# Editing an antibody against a Crossiella single-stranded DNA-binding protein

A glutamate sits in a strand of our target, just after a glycine, with a second glutamate in a nearby loop. The target is a single-stranded DNA-binding protein from an unclassified Crossiella, and the binder is an antibody Fv with heavy and light chains.

Target sequence: MLGDTMITLIGELVADPELRKTSTGTPVCNFTVTSPRRRYDRDAGCWQAALPLILRCTIWRGQAENFVASLREGDRLIVHGRLRPRTFTTSDGASRTALELEIAECGPSLLHSTAVPAPSHVHDEQDIDVDDDTQGHR

Starting design: VH: QVQLQQSGPELVRPGVSVKISCKGSGYTFTDYRIHWVKQSHAESLEWIGVILVRINFVNYNQKFKDKATMTVDISSSTAYLELARLTSEDSAIYYCARSKFGEHYLDYWGQGTLVTVSS VL: DIVMTQTPKFLLVSAGDKVTITCKASQSVSVYLTWYQQKPGQSPKLLIYYGSKRAAGVPDRFTGSGYGTDFTFTISTVQAEDLAVYFCQQSRGTPRTFGGGTKVEIK

Computed backbone of the complex, before any changes:
């Protein structure tokens, strides 16, 4: 897609991930990453909390299954993906746009913890899902 | 020194609500989550849920979703647990406990708040 | 919910004995198993996290091991001050769940 913005975010998973399937059987997981922010307060002489970054993410197919098997609430992770607009209607009828991240790659952060890779339960699934939720997007 | 100071014991009648406080001190309150745990008797601990303090996000045990409301006041470094429509089954000791973001264990617990529901 | 089956429920031992407590999870919790100690009249205290890691200030006689579904907690040489109820807790899934506890008493 022309105009795609790719970003990388380091943050923490806010809730345990859940695996879902679309009507056509495609695995998908929606999850939220928060990135705490701090700024130095010169008057107090210490670091203070700032407004946190919160970003909804979507991960597909075999990577979604691996994600749900690997990560849980509170885990620090690195996500990389496409920033995508999502338009929705609020209860009062207003049209709103939010930014979401379609995950290309992700992994656990090793800054404070270790990880041991394990083989995927689902092998060679990447090409098969031609019936996913592509209509109506982009 | 890390402290999680809870409010005092509550003796209430069935049908009322109670709000328990948990004040954190000696650490950066917004670096941690606050969990609530119910102890009905010496060998029965149940996790009520967790509030992610920095983002004001709550993850409830579904068993308690209609019973418990967790909130936080960052300015006072205080977390709250409100229990609605109390019955005798709600009589227990209620603990707050903390976990650091990125970690999966409760490293410090409050002293507990005894709630007694009697007719 | 992930069910944590903790055995035994009760142990009466002498000082110097070895204590062994097990927790079995109804499905894998990977390393995400924690052991707490609750002495009479006190709140729970962290002893072991991630299956085997000792919290700061916890004596060497307390150890944990295991992965997945089967976890073991051991007090190698029990002392009088170890009189407590011991709990395991999994934090792999929501809700977090506890074992039923093991009461350890010293003769």
């Amino acid at each position: 897609m022309l105009g795609d913005t790719m970003i990388t975010l380091i943050g923490e998973l806010v809730a345990d991930p859940e695996l879902r399937k679309t009507s056509t059987g495609t695995p998908v997981c929606n999850f939220t990453v928060t990135s705490p922010r701090r700024r130095y307060d010169r008057d107090a002489g210490c670091w203070q909390a700032a407004l946190p970054l919160i970003l909804r993410c979507t991960i597909w197919r075999g990577q979604a299954e691996n994600f749900v098997a690997s990560l849980r609430e509170g885990d620090r992770l690195i996500v990389h993906g496409r920033l995508r607009p999502r338009t929705f209607t609020t209860s009062d009828g207003a049209s709103r746009t939010a930014l979401e991240l379609e995950i290309a790659e992700c992994g656990p952060s090793l800054l404070h913890s270790t990880a041991v890779p394990a083989p995927s339960h689902v092998h060679d699934e990447q090409d098969i899902d031609v019936d996913d939720d592509t209509q109506g997007h982009r | 020194q890390v402290q999680l100071q809870q409010s005092g014991p509550e003796l209430v009648r069935p049908g009322v609500s109670v709000k328990i406080s948990c004040k954190g001190s000696g650490y950066t309150f917004t670096d941690y989550r606050i969990h609530w745990v119910k102890q009905s008797h010496a060998e029965s601990l149940e996790w009520i849920g967790v509030i992610l303090v920095r983002i004001n996000f709550v993850n409830y045990n579904q068993k308690f979703k209609d019973k418990a409301t967790m909130t936080v006041d960052i300015s006072s470094s205080t977390a709250y647990l409100e229990l609605a429509r109390l019955t005798s089954e709600d009589s227990a000791i209620y603990y707050c406990a903390r976990s650091k973001f990125g970690e999966h264990y409760l490293d410090y617990w409050g002293q507990g708040t005894l709630v007694t529901v009697s007719s | 919910d992930i069910v944590m089956t903790q055995t035994p429920k009760f142990l009466l031992v002498s000082a110097g004995d070895k204590v062994t407590i097990t927790c079995k999870a109804s499905q894998s919790v990977s390393v995400y198993l924690t052991w707490y100690q609750q002495k009479p009249g006190q709140s729970p205290k962290l002893l072991i996290y991630y299956g085997s890691k000792r919290a700061a200030g916890v004596p060497d006689r307390f150890t944990g091991s295991g992965y997945g579904t089967d976890f073991t907690f051991t007090i190698s040489t029990v002392q009088a001050e170890d009189l407590a109820v011991y709990f395991c807790q999994q934090s792999r899934g929501t809700p977090r769940t506890f074992g039923g506890g093991t009461k350890v008493e010293i003769k």

All structures and changes in binding here come from computation, not experiment. Numbering is sequential along each chain, and every variant is built on and compared with the best design so far, called the template.

## Heavy Ser99→Arg

Heavy Ser99 lies in CDR-H3. The starting design cannot be placed reliably on the target, so the serine has no known partners. In a word, the prediction for this edit is: better.

Arg99 forms salt bridges with both target glutamates, Glu12 and Glu73. A long, positive side chain plausibly anchors the antibody where a short, neutral one cannot. This variant becomes the template.

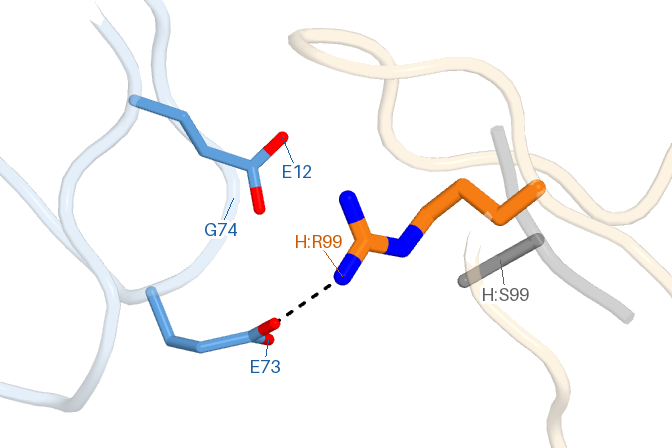
Heavy Ser99→Arg near target Glu12, Glu73 and Gly74, with the old side chain gray, the new one orange and target residues blue. Only one of the repeated predictions is pictured each time, with dashes for its possible hydrogen bonds; the text goes by what most predictions agree on, which may be fewer bonds.

## Heavy Phe101→Trp

Also in CDR-H3, heavy Phe101 rests against target Gly11, Glu12 and Pro36. In the Trp101 variant, predicted recognition of the target is better.

Tryptophan keeps those contacts and reaches target Arg76, while heavy Thr28 gains packing and a hydrogen bond with target Arg38. Glycine, lacking a side chain, leaves room for a broad ring, and the larger indole probably covers this surface more fully. The edit is carried forward.

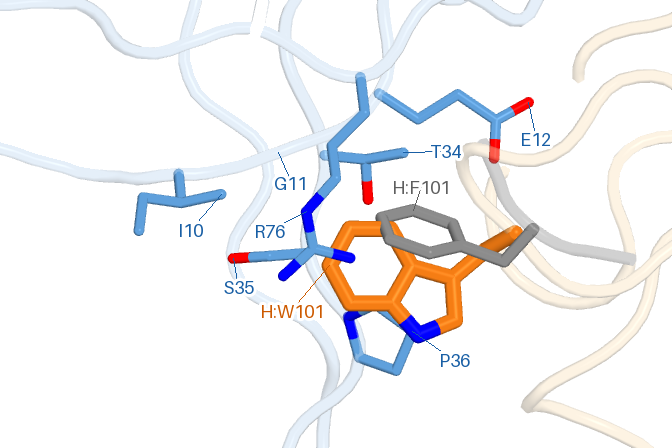
Heavy Phe101→Trp beside target Gly11, Glu12, Pro36 and Arg76.

## Heavy Leu52→Lys + Arg54→Tyr

In CDR-H2, heavy Leu52 touches target Val14, and heavy Arg54 lies against target Pro52. Binding after these edits is predicted to be stronger.

Lys52 pairs with target Glu12 and Glu73 and hydrogen-bonds to the backbone of Leu13 and Val14. Tyr54 spreads over target Ala50, Leu51 and Pro52. Heavy Phe57 gains contact with Glu73, although heavy Thr28 loses its hold on Arg38 and heavy Ile55 leaves Pro52. Both edits look suitable, one adding positive charge by the acids and the other a ring on a nonpolar patch, but we cannot divide the credit. Both enter the template.

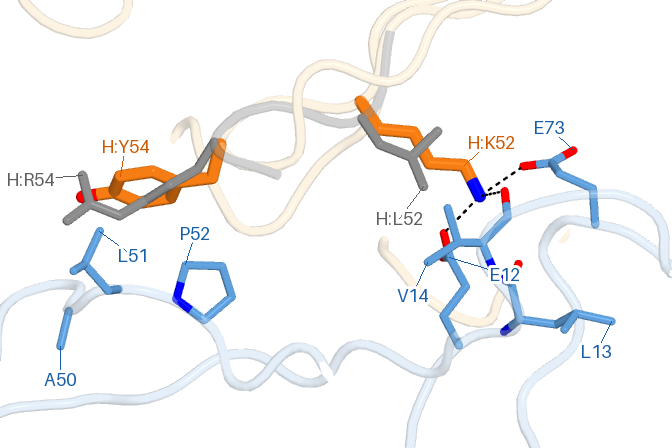
Heavy Leu52→Lys + Arg54→Tyr among target Glu12, Val14, Leu51, Pro52 and Glu73.

## Heavy Asp31→Leu

Heavy Asp31, in CDR-H1, makes a salt bridge with target Arg38. Summed up in a word, the predicted effect of leucine is neutral.

Leu31 lies against target Pro36 and Arg38. Elsewhere, light Arg92 gains a hydrogen bond to the backbone of target Ala69, and heavy Ile55 leaves target Thr34. Packing may replace the salt bridge, or the bridge may be worth little. The template stays.

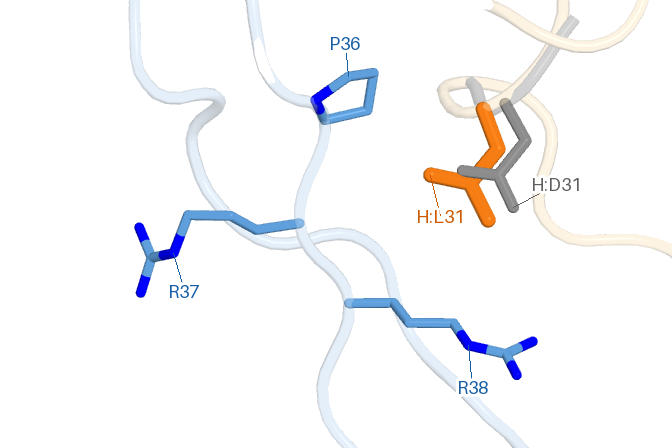
Heavy Asp31→Leu next to target Pro36, Arg37 and Arg38.

## Heavy Thr30→Asn

Heavy Thr30, also in CDR-H1, only grazes target Ala49. In the Asn30 variant, modelled recognition is intact, without clear gain.

Asparagine sits more firmly against Ala49, but heavy Lys100 comes near the like-charged target Arg38, and heavy Phe57 loses target Glu73. These small changes may cancel. The edit is not kept.

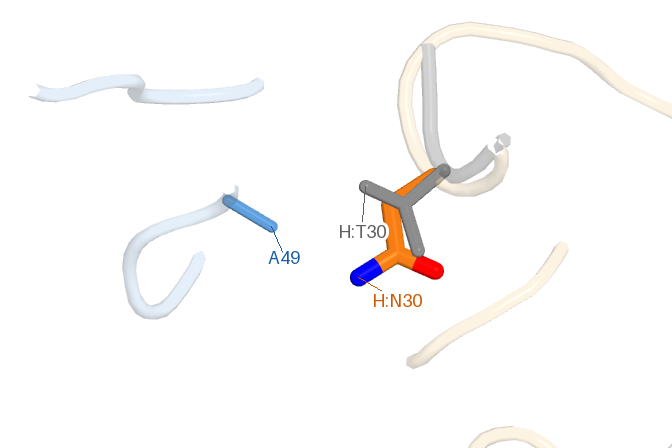
Heavy Thr30→Asn beside target Ala49.

## Heavy Phe57→Thr + Trp101→Asn

Heavy Phe57, in CDR-H2, covers target Val14, Ala15 and Glu73, while heavy Trp101 covers target Gly11, Glu12, Pro36 and Arg76. Predicted binding after these edits is far weaker.

The antibody no longer settles into a trustworthy position, so there are no new contacts to read. Replacing two rings with small polar groups probably removes too much packing, though this variant cannot tell us which loss matters more. We keep the template.

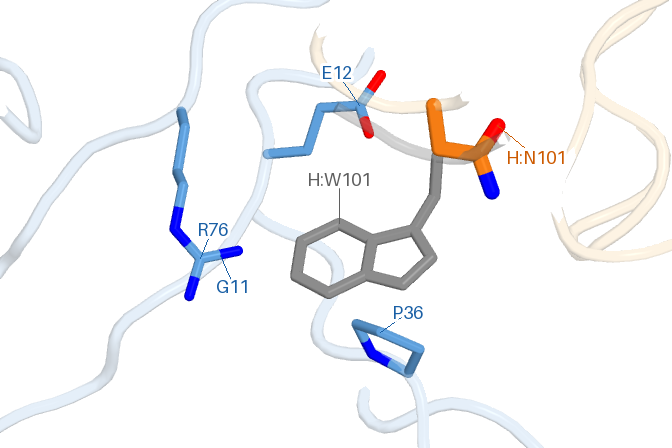
Heavy Trp101→Asn, shown with target Gly11, Glu12, Pro36 and Arg76.

## Heavy Asp31→Asn

Here heavy Asp31, the salt-bridge partner of target Arg38, keeps its size and loses its charge. The one-word prediction is: neutral.

Asn31 merely brushes target Pro36 and Arg38. Unlike leucine, it offers little packing in exchange, which suggests that the salt bridge contributes little. The template retains aspartate.

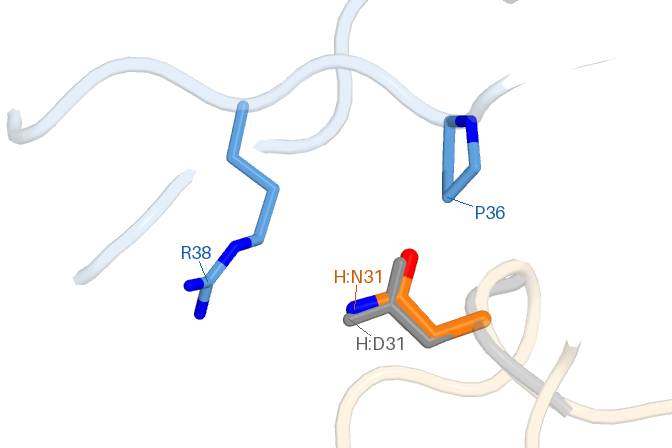
Heavy Asp31→Asn near target Pro36 and Arg38.

## Heavy Thr28→Glu

In the template, heavy Thr28 of CDR-H1 makes only slight contact with target Arg38 and Ala49. In the Glu28 variant, computed recognition is about the same.

Glutamate lies against Arg38 without forming a salt bridge. Opposite charges can thus be neighbors to no clear benefit, perhaps because water competes for them at the interface's edge. The edit is left behind.

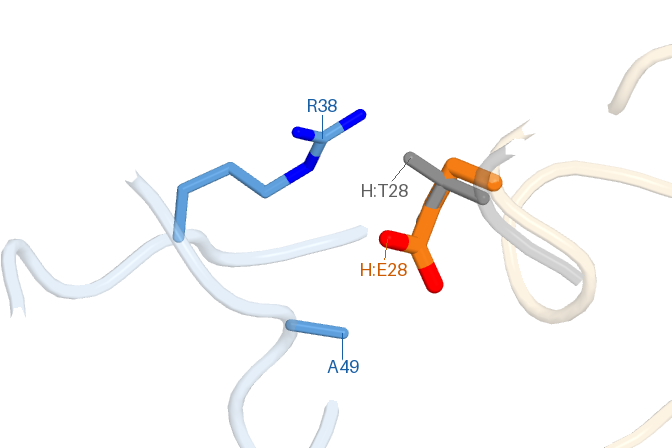
Heavy Thr28→Glu near target Arg38 and Ala49.

## Heavy Thr28→Gly + Asp31→Arg

Heavy Thr28 skims target Arg38 and Ala49, and heavy Asp31 pairs with that same arginine. Binding after these edits is expected to be weaker.

Gly28 has no stable contact, and Arg31 puts a positive charge near Arg38, although heavy His104 gains contact with target Gly74. Since uncharged residues are tolerated at heavy position 31, repulsion is a likelier cause than the missing salt bridge. Glycine may also loosen the loop, and the two effects are not separated. Neither edit is kept.

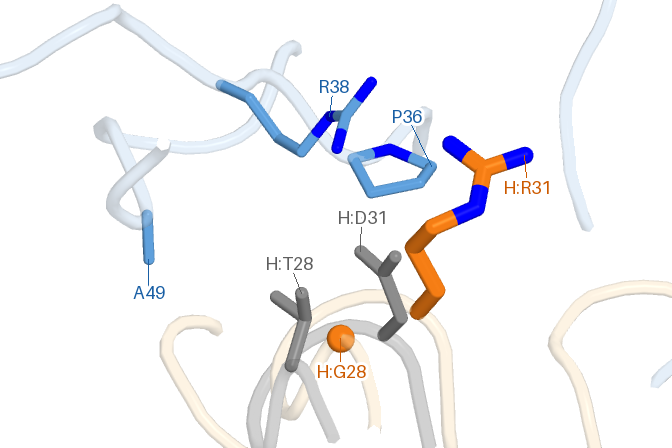
Heavy Thr28→Gly + Asp31→Arg with target Pro36, Arg38 and Ala49.

## Light Tyr32→His

Light Tyr32, in CDR-L1, has glancing contacts with target Asp75 and Ser113. One word covers the predicted effect: neutral.

His32 only grazes Asp75, and heavy His104 again picks up target Gly74. Neither light-chain ring engages the target much, which probably explains the indifference. The template is unchanged.

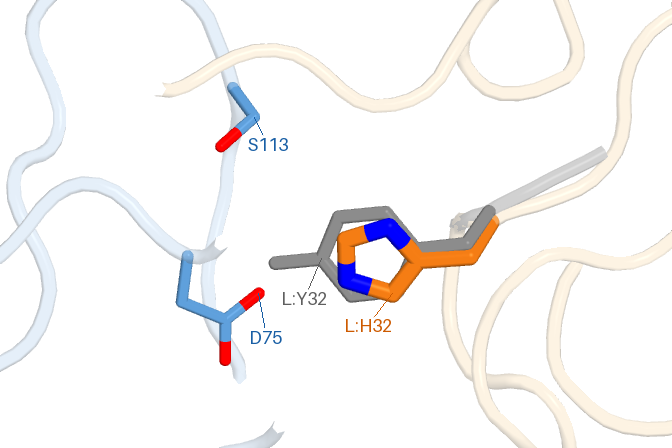
Light Tyr32→His near target Asp75 and Ser113.

## Heavy Arg33→Lys + Phe57→Met

Heavy Arg33, in CDR-H1, forms a salt bridge with target Glu12, and heavy Phe57 lies over target Val14, Ala15 and Glu73. In this variant, predicted recognition is poorer.

Lys33 keeps the bridge, but Met57 touches only Val14. Heavy Lys52 loses its bridge to Glu12 and its hydrogen bond to target Leu13. Heavy Tyr54 shifts from target Leu51 toward Pro36, Ala49 and the backbone of Arg37. Either edit could be disturbing the network around Glu12, and both are dropped.

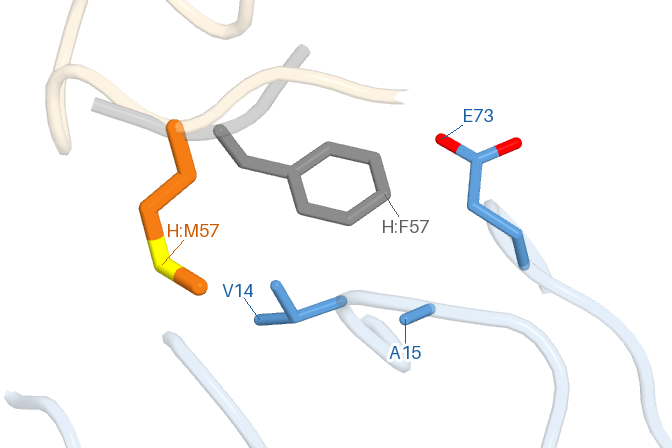
Heavy Phe57→Met, shown with target Val14, Ala15 and Glu73.

## Heavy Trp101→Tyr

This edit exchanges one aromatic for another at heavy Trp101, which rests on target Gly11, Glu12, Pro36 and Arg76. Modelled binding after the edit is far weaker.

Tyr101 keeps the first three contacts, adds target Ser35, and hydrogen-bonds to Arg76 instead of lying against it. Heavy Phe57 loses target Glu73. These contacts do not explain so large a drop. Still, phenylalanine also ranks below tryptophan, so the indole's breadth probably matters. Trp101 stays.

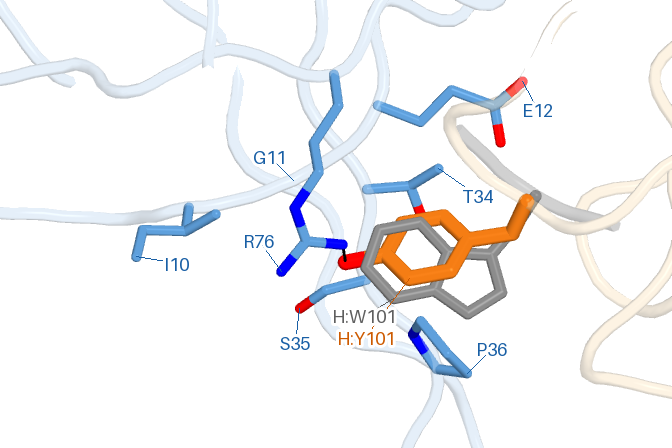
Heavy Trp101→Tyr among target Gly11, Glu12, Ser35, Pro36 and Arg76.

## Heavy Val53→Pro + Phe57→Tyr

In CDR-H2, heavy Val53 has no lasting target contact, while heavy Phe57 meets target Val14, Ala15 and Glu73. The prediction for the pair, in a word, is: better.

Pro53 also stays off the target, and Tyr57 keeps the same three partners. Heavy Tyr54 takes over contact with target Ile54 from heavy Ile55, and heavy His104 meets target Gly74. The contacts offer no clear explanation. Proline may stiffen the loop, or tyrosine may better suit a partly polar surface, but neither is tested alone. Both edits join the template.

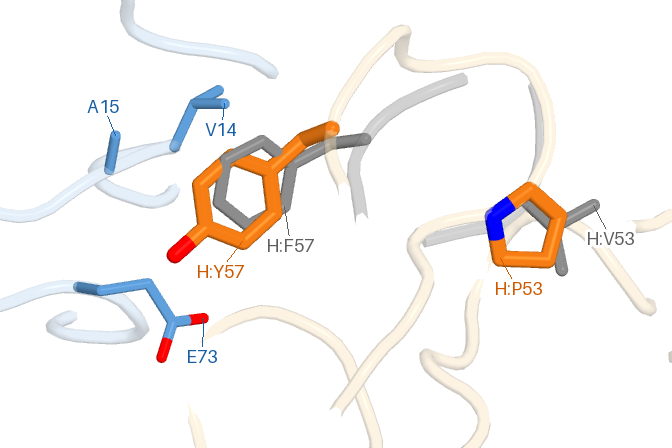
Heavy Val53→Pro + Phe57→Tyr with target Val14, Ala15 and Glu73.

## Light Val31→Phe

Light Val31, in CDR-L1, lightly touches target Ser113 and Thr114. In the Phe31 variant, predicted recognition is essentially unchanged.

The ring settles against Ser113, but light Tyr50 loses contact with target His112, so one contact seems to be traded for another. The template keeps valine.

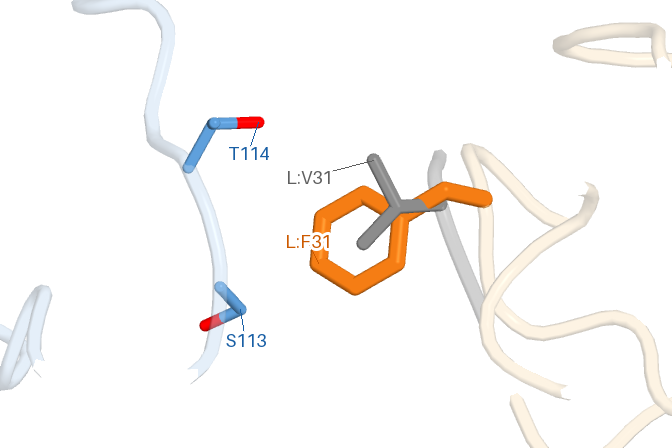
Light Val31→Phe beside target Ser113 and Thr114.

## The resulting design

The best design overall carries heavy Lys52, Pro53, Tyr54, Tyr57, Arg99 and Trp101, with the light chain unchanged. It is predicted to bind far better than the start, and its interface is modelled with confidence.

Final design: VH: QVQLQQSGPELVRPGVSVKISCKGSGYTFTDYRIHWVKQSHAESLEWIGVIKPYINYVNYNQKFKDKATMTVDISSSTAYLELARLTSEDSAIYYCARRKWGEHYLDYWGQGTLVTVSS VL: DIVMTQTPKFLLVSAGDKVTITCKASQSVSVYLTWYQQKPGQSPKLLIYYGSKRAAGVPDRFTGSGYGTDFTFTISTVQAEDLAVYFCQQSRGTPRTFGGGTKVEIK

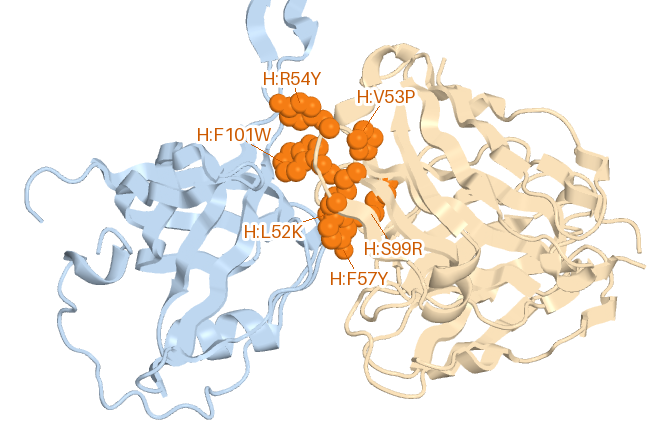
The whole final complex, with the target pale blue, the binder pale orange and side chains that differ from the start as orange spheres.

## What this target wants

The predictions favor positive side chains around target Glu12 and Glu73. Heavy Lys52 and Arg99 each pair with both, and heavy Arg33 adds a bridge to Glu12.

Around these charges they favor rings. The clearest preference is for tryptophan at heavy position 101, over target Gly11, Pro36 and Arg76. The best design also has heavy Tyr54 on target Leu51, Pro52 and Ile54, and heavy Tyr57 on target Val14, Ala15 and Glu73, backed by heavy Pro53, although these three are tested only in combinations. Heavy positions 28, 30 and 31 and light positions 31 and 32 tolerate the single edits tried, without predicted gain.

The predictions argue against a smaller residue at heavy position 101, even tyrosine. More tentatively, because the evidence comes from paired edits, they disfavor losing the ring at heavy position 57, shortening heavy Arg33 to lysine, and placing a positive charge at heavy position 31 beside target Arg38.